A binder for this lysozyme from Actinomycetes faced a site built mostly from loops, where acidic and basic side chains lay among aromatic rings. Covering such a surface strips water from charged groups, a cost that new polar partners and close packing have to repay. All structures and binding outcomes described here were computed, and none was measured.

Target sequence: MARDRSSTRRRAGVLAAALTALTLTGTVTAAHAPLAAEAGTRGSRPKGHDVSSHQRGVDWYTARAKGARFAYVKATESTTYRNPYFTGQYDGARRAGLIRGAYHFALPNRSSGAAQAAYFVRNGGDWRADGVTLPPALDIEYNPYDKHHKCYGLSRARMVRWIRSFSDEVRRETGRRPVIYTTTNWWTACTGDTRAFAADHALWIASHGSSAGPGRLPGGWRYWTFWQHGTKGGLPGDQDLFGGSTTRLRAFARGR

Starting design, a minibinder of 63 residues: MILSRRLRKLYEENKEEFKKAFKEVKKNISKFKSREEVYEELKKLIGIDIDPEDVFELWYYVS

Structure prediction before any mutation:
């Protein structure tokens, strides 16, 4: 539990036009506070992006000037790979004033979820309730090494157990459950559209090609926390949005 | 899984480049340490500007 500073109950409740004045709405965590229920009235959602070794050195100050507020940086893949640019990218984003986190590319057929999570946390995937570090993220999607096994050769039930094993280890080591990055199609096909994670994991949904939103969400998620909406745009890497206000983004980074 | 019309057309227009690249990278797959290394080699061998998502979708579907 993040420590308490907040006394804020009374104040924070103040003003969203939508929820009316007083002690407002800022009270509901993950509880069906859909994007429309954000207390803030400041317009657009915060922009961010995600990067890997493809981007090598990143000009974070230019990204910030173009509106970036957050970033995810690839740390690891399986138990055998670490992004050689990770430290420069991760620390550079922080120095430029972005809220940032790390992500892990899952290869569920190569080792247990717990083993990959432990490798990830030890190689950049840690978390602290400091307001500038996003929760570590699990990237789980197509098997890029074997087209015949898009679900890595795991049954749907075994895939769900793998993801649970990864998540439990991240929580044990960091105190925070990971964000899950996936697509609706992959989640449906490879987990059987399991609803086992929506209540306590933020969703980072990948859905490219529409400006209106990511479409139908999988797995019983009622809303998305991050949306990866394209691979082209003004920011290095892939283009992302956070599903709430800037105030909500900082709170999310603190564990709230 | 169905390959989109756009990707099917892209593949057919560059078929020999894709086939050669996929064969070569598959033969050497064990030397690559990450998805990013596989992508960079495929992009280099195919010789067109293509996103990772598109390359791996074609790789999955046709190789």
């Amino acid at each position: 539990m993040a420590r308490d500073r907040s006394s804020t109950r009374r104040r924070a409740g103040v003003l969203a036009a939508a929820l009316t004045a007083l002690t407002l709405t800022g009270t509901v965590t993950a509880a069906h506070a859909p994007l429309a229920a954000e207390a803030g009235t400041r317009g657009s959602r915060p922009k961010g992006h995600d990067v890997s070794s493809h981007q090598r050195g990143v000009d974070w100050y230019t990204a910030r000037a173009k509106g970036a507020r957050f970033a995810y940086v690839k740390a690891t893949e399986s138990t055998t790979y670490r992004n050689p640019y990770f430290t420069g990218q991760y620390d550079g984003a922080r120095r430029a004033g972005l809220i940032r986190g790390a992500y892990h590319f899952a290869l569920p057929n190569r080792s247990s979820g717990a083993a990959q999570a432990a490798y990830f946390v030890r190689n950049g995937g840690d978390w602290r309730a400091d307001g500038v570090t996003l929760p570590p993220a699990l990237d789980i999607e197509y098997n890029p090494y074997d087209k015949h096994h898009k679900c890595y050769g795991l049954s749907r039930a075994r895939m769900v157990r793998w993801i649970r094993s990864f998540s439990d280890e991240v929580r044990r080591e960091t105190g925070r459950r990971p964000v899950i990055y996936t697509t609706t199609n992959w989640w449906t096909a490879c987990t059987g559209d399991t609803r086992a994670f929506a209540a306590d994991h933020a969703l980072w949904i990948a859905s490219h090609g529409s400006s209106a939103g990511p479409g139908r969400l999988p797995g019983g998620w009622r809303y998305w926390t991050f949306w990866q909406h394209g691979t082209k745009g003004g920011l290095p890497g892939d283009q992302d949005l956070f599903g709430g206000s800037t105030t909500r983004l900082r709170a999310f980074a603190r564990g709230r | 899984m169905i390959l989109s019309r756009r990707l099917r057309k892209l593949y057919e227009e560059n078929k020999e480049e894709f086939k050669k690249a996929f064969k070569e990278v598959k033969k050497n797959i064990s030397k690559f340490k990450s998805r990013e290394e596989v992508y960079e080699e495929l992009k280099k061998l195919i010789g067109i500007d293509i996103d990772p998502e598109d390359v791996f979708e074609l790789w999955y579907y046709v190789s």

The starting design could not be placed on the target with confidence. Trial 1 introduced Glu36His/Glu53Asn/Tyr60His, which was predicted to destabilize binding. The substitutions removed a negative charge from each of the binder's second and third helices and put a smaller ring at position 60, also in the third. The variant had no reliable pose either, so no contact could explain the decline.

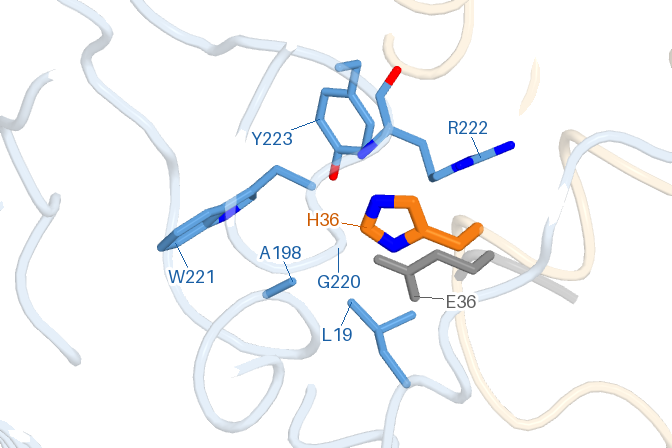
Glu36His near target Trp221, Arg222 and Tyr223, with the earlier binder overlaid on the new pose, the old side chain in gray, the new one in orange and target residues in blue. Only one of the repeated predictions is pictured each time, with dashes for its possible hydrogen bonds; the text follows the consensus of the predictions, so the two can differ.

Trial 2 tested Arg35Pro/Glu36Asp/Tyr60Phe, which tended to worsen modelled binding. At the start of the binder's second helix, proline replaced a long cation and the neighbouring acid was shortened, while position 60 lost its hydroxyl. The placement remained uncertain, and the substitutions were dropped.

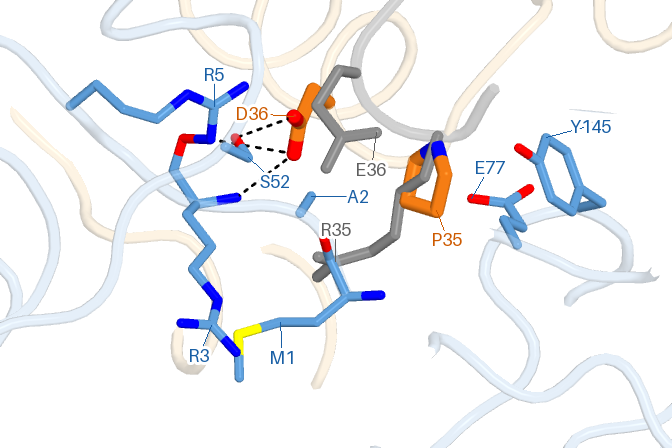
Arg35Pro/Glu36Asp, with target residues including Ser52, Glu77 and Tyr145.

Relative to the running best, Ser34Phe/Arg35Gln/Asp51Arg in trial 3 was expected to bind worse. It put a bulky ring in the loop before the binder's second helix, neutralized position 35 and reversed a charge in the following loop. No dependable interface emerged to show which change mattered.

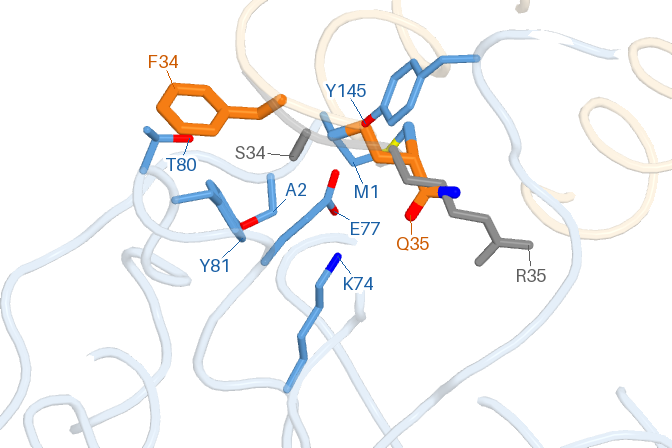
Ser34Phe/Arg35Gln, with target Lys74, Glu77, Tyr81 and Tyr145.

When the binder took on Arg35Pro/Phe56Tyr in trial 4, the result was a predicted loss of binding. Proline again removed the charge at position 35, this time alongside a hydroxyl added to a ring in the third helix. The pose was too uncertain to interpret.

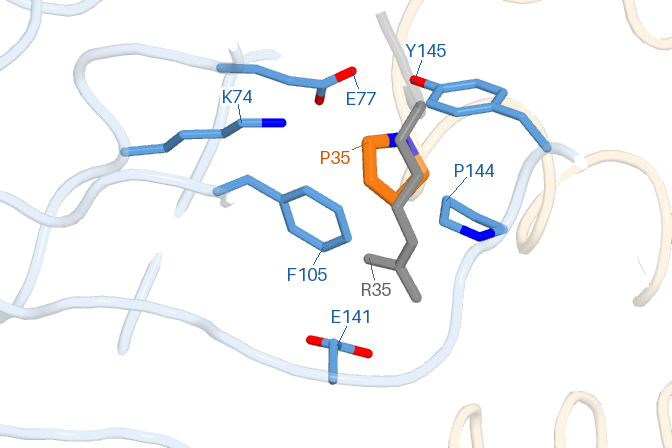
Arg35Pro, with target Glu77, Phe105, Glu141 and Tyr145.

According to the model, Glu36Ser in trial 5 likely diminished binding. Exchanging this second-helix carboxylate for a short, neutral side chain was unfavorable by itself, which suggested a use for the acid, although neither design offered trustworthy contacts. The starting design remained the running best.

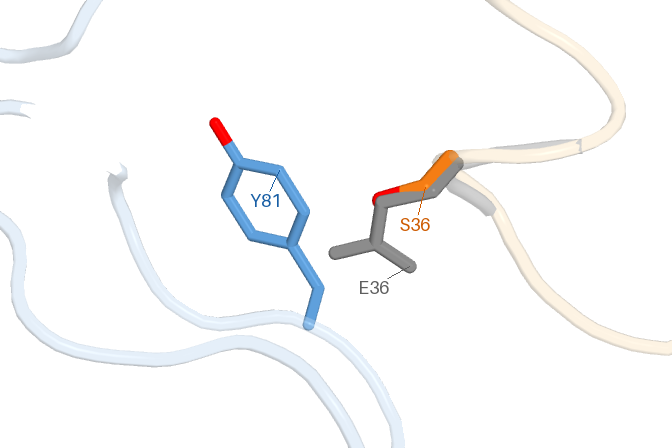
Glu36Ser near target Tyr81, with the earlier binder overlaid on the new pose.

Trial 6 introduced Arg35Lys, which was predicted to stabilize binding. The binder now adopted a well-defined pose, in which its Lys35 formed a salt bridge with target Glu141, lay against target Phe105 and Pro144, and made backbone hydrogen bonds to target Glu77 and Tyr145. A hydrocarbon stem ending in a positive charge plausibly suited this combination of rings and acid. Arginine offers those features too, so the contacts did not explain the advantage of lysine. The variant became the running best.

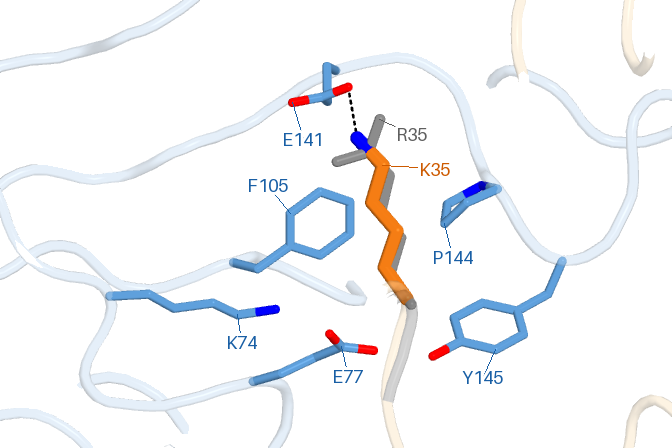
Arg35Lys, with target Glu77, Phe105, Glu141, Pro144 and Tyr145.

Trial 7 tested Lys35Leu, which tended to weaken computed binding. The binder could no longer be placed reliably. Leucine could in principle cover target Phe105 and Pro144, but it had no charge to offer target Glu141, suggesting that nonpolar bulk alone was insufficient here. Lysine was retained.

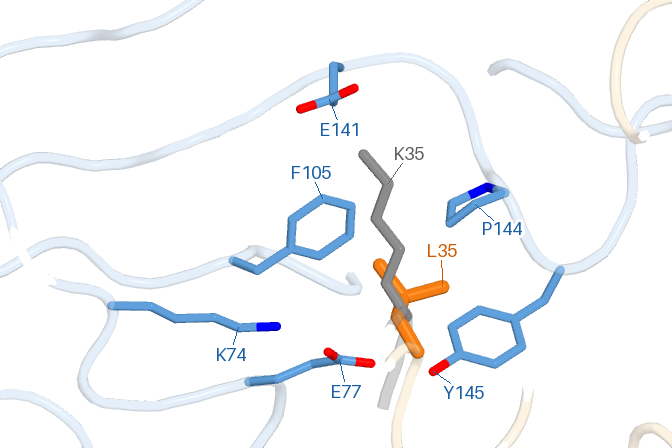
Lys35Leu, with target Phe105, Glu141 and Pro144.

Compared with the running best, Glu36Pro/Glu53Leu in trial 8 was expected to bind far worse. Binder Glu36 had formed a salt bridge with target Lys74, hydrogen-bonded to target Ser52 and rested against target His54, despite the nearby like charge of target Glu77. Binder Glu53 had hydrogen-bonded to target His208. Neither new side chain could supply these polar interactions, and the variant lost its defined pose. It was discarded, with each substitution's share of the damage unresolved.

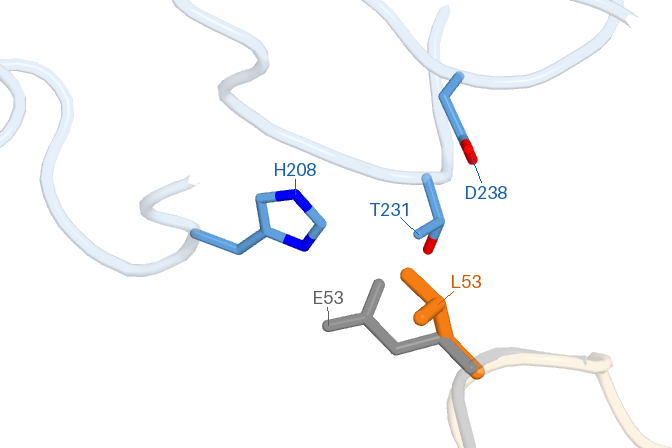
Glu53Leu near target His208, Thr231 and Asp238, with the variant overlaid on the earlier pose.

Giving the binder Lys33Pro/Val38Lys/Tyr60Phe in trial 9 produced essentially no change in predicted binding. Loop position 33 only grazed the target with either residue. In the second helix, binder Lys38 kept valine's contact with target Tyr145 and added a hydrogen bond to the backbone of target Pro144, to which binder Trp59 also bonded. Binder Phe60, lacking a hydroxyl, lost tyrosine's hydrogen bonds to the backbone of target Tyr142 and Asn143. Elsewhere, binder Lys35 lost its salt bridge, and binder Glu53 gave up its bond to target His208 and approached the like charge of target Asp238. Gains and losses may have cancelled, and the running best stood.

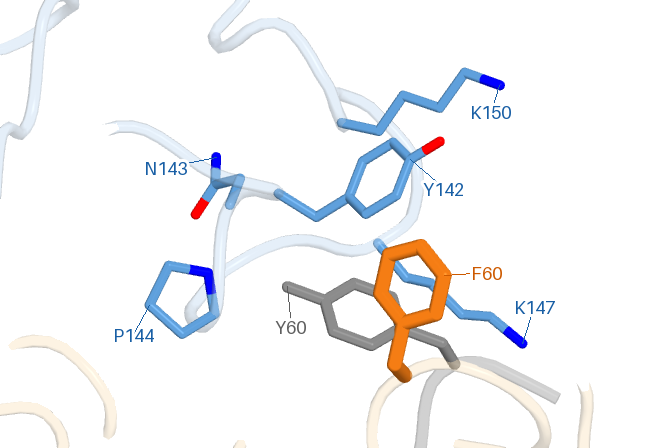
Tyr60Phe, with target Tyr142, Asn143, Lys147 and Lys150.

The model indicated that Lys35Tyr/Trp59Leu/Tyr60Asp in trial 10 likely diminished binding by a large margin. It removed the cation that had paired with target Glu141, along with two aromatic rings from the binder's third helix. Binder Trp59 had only brushed target Pro144 and Lys147, whereas binder Tyr60 had been seated against target Tyr142, Asn143, Lys147 and Lys150. No credible pose survived, possibly because separate parts of the interface were disturbed at once, and the variant was set aside.

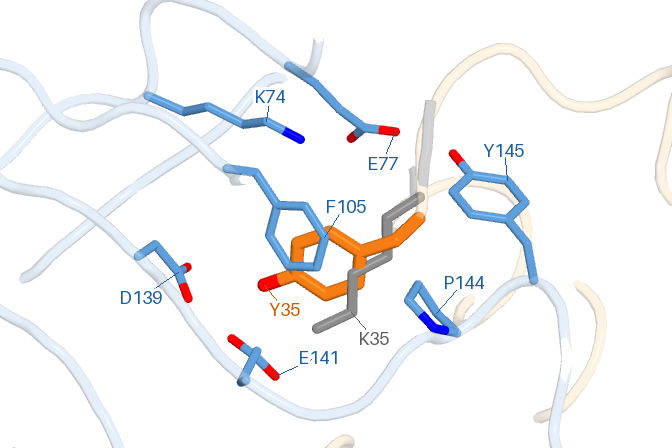
Lys35Tyr, with target Phe105, Asp139, Glu141 and Pro144.

Trial 11 introduced Val38Met, which was computed to be stabilizing for binding. Valine in the binder's second helix had reached only target Tyr145, while methionine covered target Pro144 as well. The longer, flexible nonpolar side chain probably fitted these adjacent rings more fully. Binder Trp59 also gained a hydrogen bond to the backbone of target Pro144, and the substitution was carried forward.

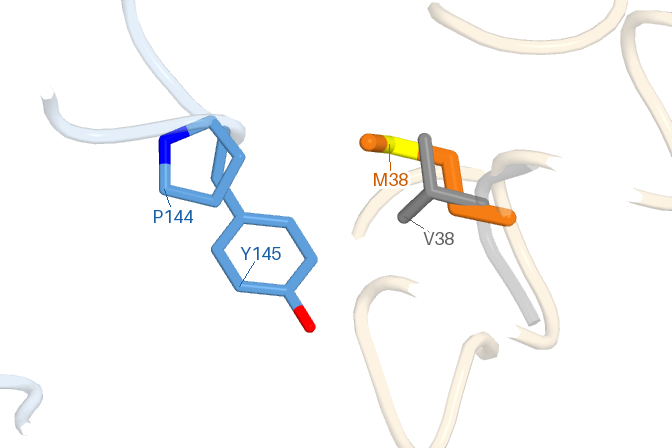
Val38Met, with target Pro144 and Tyr145.

Trial 12 tested Met38Ile/Glu53Asn, which tended to improve modelled binding. Isoleucine preserved the packing against target Pro144 and Tyr145, and asparagine lay against target Thr231, as glutamate had in the running best. Binder Met1 gained contact with target Tyr142 and binder Asp51 hydrogen-bonded to target Thr231, while binder Glu40 lost a hydrogen bond to target His54. Removing an acid from the vicinity of target Asp238 may have helped, but the substituted residues kept the same partners and neither was tested alone. Both entered the running best.

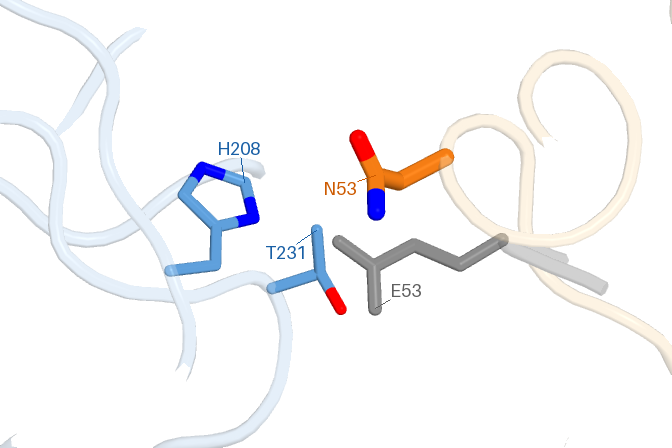
Glu53Asn, with target His208 and Thr231.

Against that design, Lys26Arg/Glu36Lys/Glu40Val in trial 13 was predicted to bind far worse. Binder Lys26, in the first helix, and binder Glu40, in the second, had made only glancing contact with target Lys147 and His54, respectively. Binder Glu36 had been bonded to target Ser52 and Lys74, so reversing its charge would have set one lysine against another. This was a plausible, though not isolated, reason why the binder no longer had a clear placement. None of the substitutions was kept.

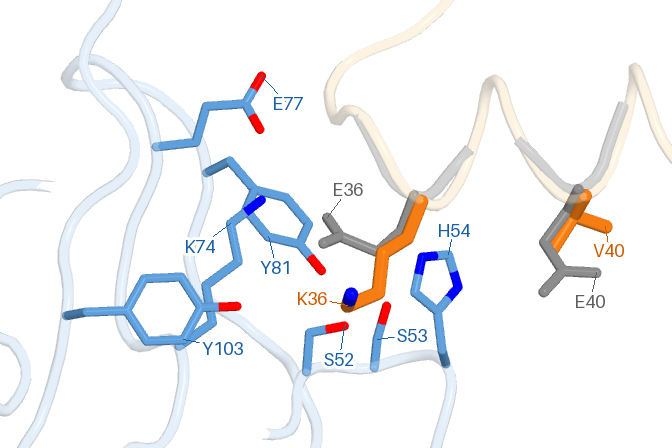
Glu36Lys/Glu40Val near target Ser52, His54 and Lys74, with the variant overlaid on the earlier pose.

When the binder took on Ile2Lys/Lys35Arg/Leu42Arg in trial 14, the result was an improvement in predicted binding. Binder Arg35 reproduced lysine's contacts, including the salt bridge to target Glu141. Position 2, in the binder's opening loop, made no lasting contact with either residue, and Arg42 in its second helix just reached target Pro144, which leucine had not. Binder Trp59 settled against target Pro144 and Asp146, and binder Tyr60 against target Lys147. In exchange, binder Met1, Ile38 and Asp51 lost their respective interactions with target Tyr142, Pro144 and Thr231. All three substitutions were kept, restoring the original arginine. Either the preference at position 35 depended on the surrounding sequence, or the other substitutions outweighed it.

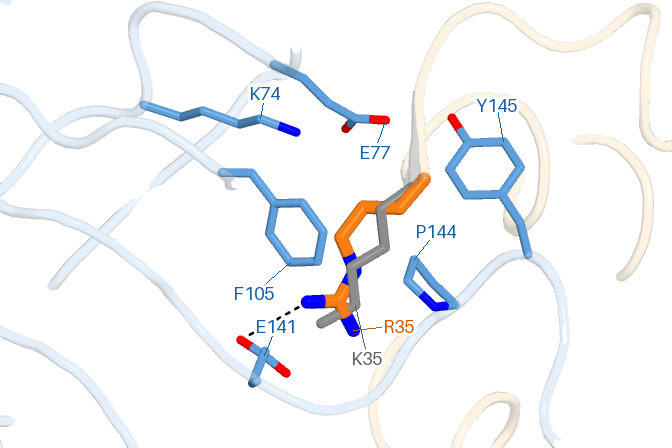
Lys35Arg, with target Glu77, Phe105, Glu141, Pro144 and Tyr145.

By the model's account, Asp51Glu/Val55Met/Glu57Ser in trial 15 likely enhanced binding. Binder Asp51, in a loop, had skimmed target Thr231, and glutamate made no persistent contact there. Positions 55 and 57 in the third helix had no steady partner before or after. Binder Met1 and Phe56, however, both gained packing against target Tyr142. The benefit was therefore probably indirect, perhaps through the seating of the third helix, and the substitutions were carried forward together.

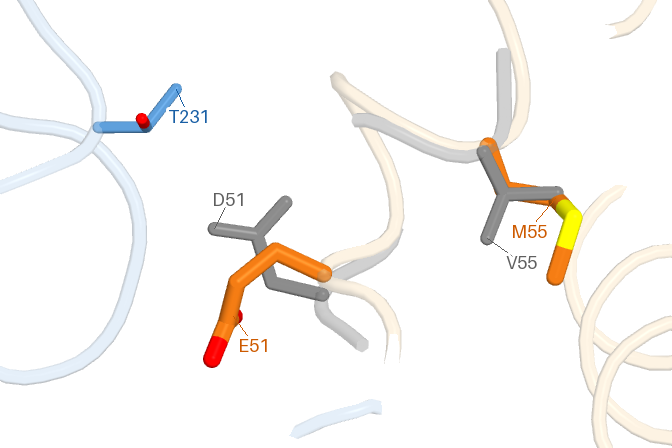
Asp51Glu/Val55Met, with target Thr231.

Trial 16 introduced Tyr60His, which was predicted to be roughly neutral for binding. The smaller ring stayed against target Tyr142 but no longer reached target Lys147, and binder Phe56 lost its contact with target Tyr142. Backbone hydrogen bonding to target Lys147 shifted from binder Ser63 to binder Trp59 and Val62, which may have compensated. The running best kept its tyrosine.

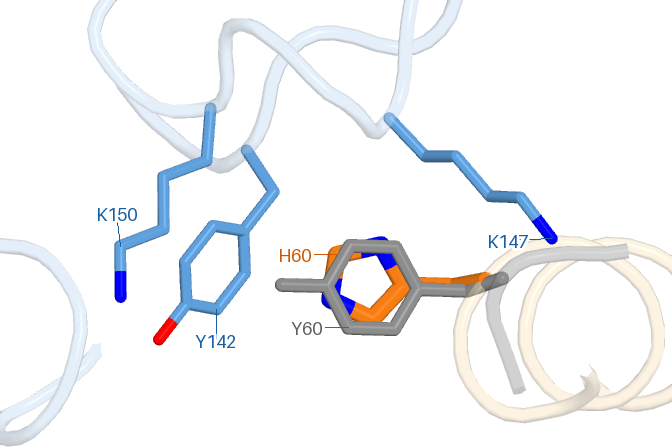
Tyr60His, with target Tyr142, Lys147 and Lys150.

Trial 17 tested Ile38Val/Trp59Ile, which sharply worsened modelled binding. Position 38 touched target Tyr145 with either side chain. Binder Trp59, in contrast, had spanned target Pro144, Tyr145, Asp146 and Lys147, and isoleucine reached only the proline. Binder Tyr60 gained a hydrogen bond to the backbone of target Asn143, and the backbone bond to target Lys147 moved from binder Ser63 to Val62. Loss of the broad indole surface was the likelier cause, although valine, which had fared worse than methionine at position 38, may have contributed. The variant was rejected.

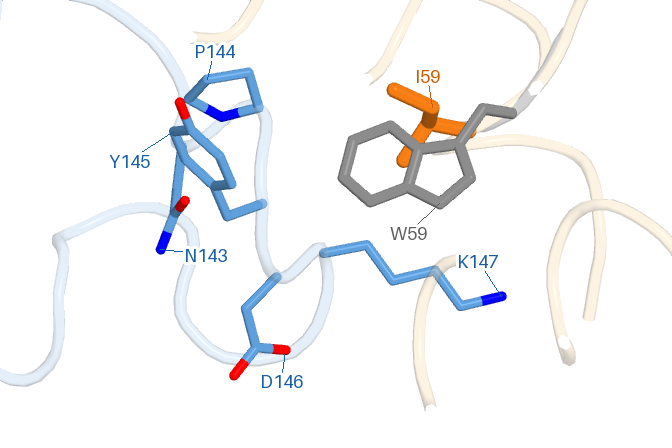
Trp59Ile, with target Pro144, Tyr145, Asp146 and Lys147.

Relative to the running best, Ser34Ala in trial 18 was expected to bind about the same. Both residues at this binder loop position lay against target Tyr81 and hydrogen-bonded to target Tyr145 through the backbone, so the serine hydroxyl appeared dispensable. The substitution was not adopted.

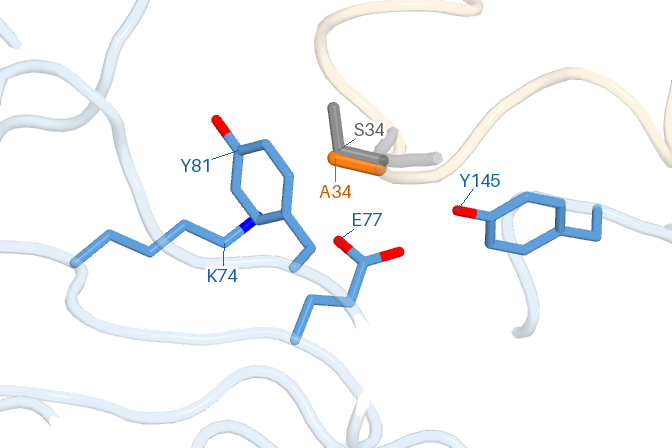
Ser34Ala, with target Tyr81 and Tyr145.

The best design overall came from trial 15. It had a confidently modelled interface and was predicted to bind far better than the starting design, from which it differed by Ile2Lys/Val38Ile/Leu42Arg/Asp51Glu/Glu53Asn/Val55Met/Glu57Ser.

Final sequence: MKLSRRLRKLYEENKEEFKKAFKEVKKNISKFKSREEIYEERKKLIGIDIEPNDMFSLWYYVS

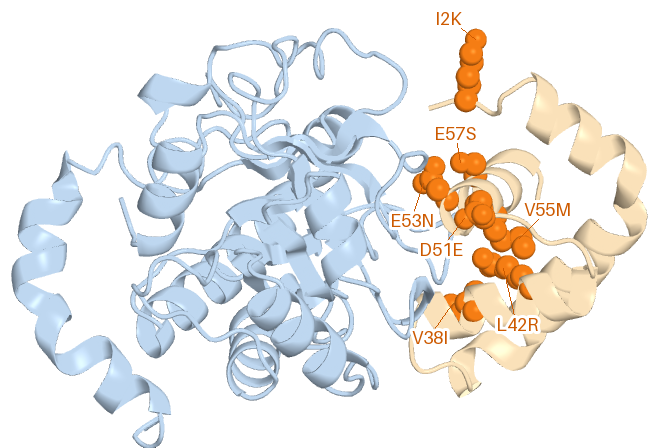
The final complex, with the target in pale blue, the binder in pale orange and the side chains that differ from the start as orange spheres.

The predictions favored a pair of opposite charges at the start of the binder's second helix. Position 35 suited a long cation, lysine or arginine, that could lie along target Phe105 and Pro144 and reach target Glu141. Position 36 suited glutamate, directed at target Lys74 and Ser52. Around this pair, a small residue at binder position 34 met target Tyr81, and binder Tyr39 and Pro52, which were never varied, covered target His54.

They also favored broad packing on the target loop from Tyr142 to Lys147. The binder supplied it with isoleucine or methionine at position 38, tryptophan at 59, phenylalanine at 56 and a ring at 60, where histidine served about as well as tyrosine. Neutral asparagine at binder position 53 was accommodated beside target Thr231. The changes to avoid, bearing in mind that several were tested only in combination, were an uncharged residue at binder position 35, loss or reversal of the charge at 36, and replacement of the rings at 59 and 60 with smaller, nonaromatic side chains.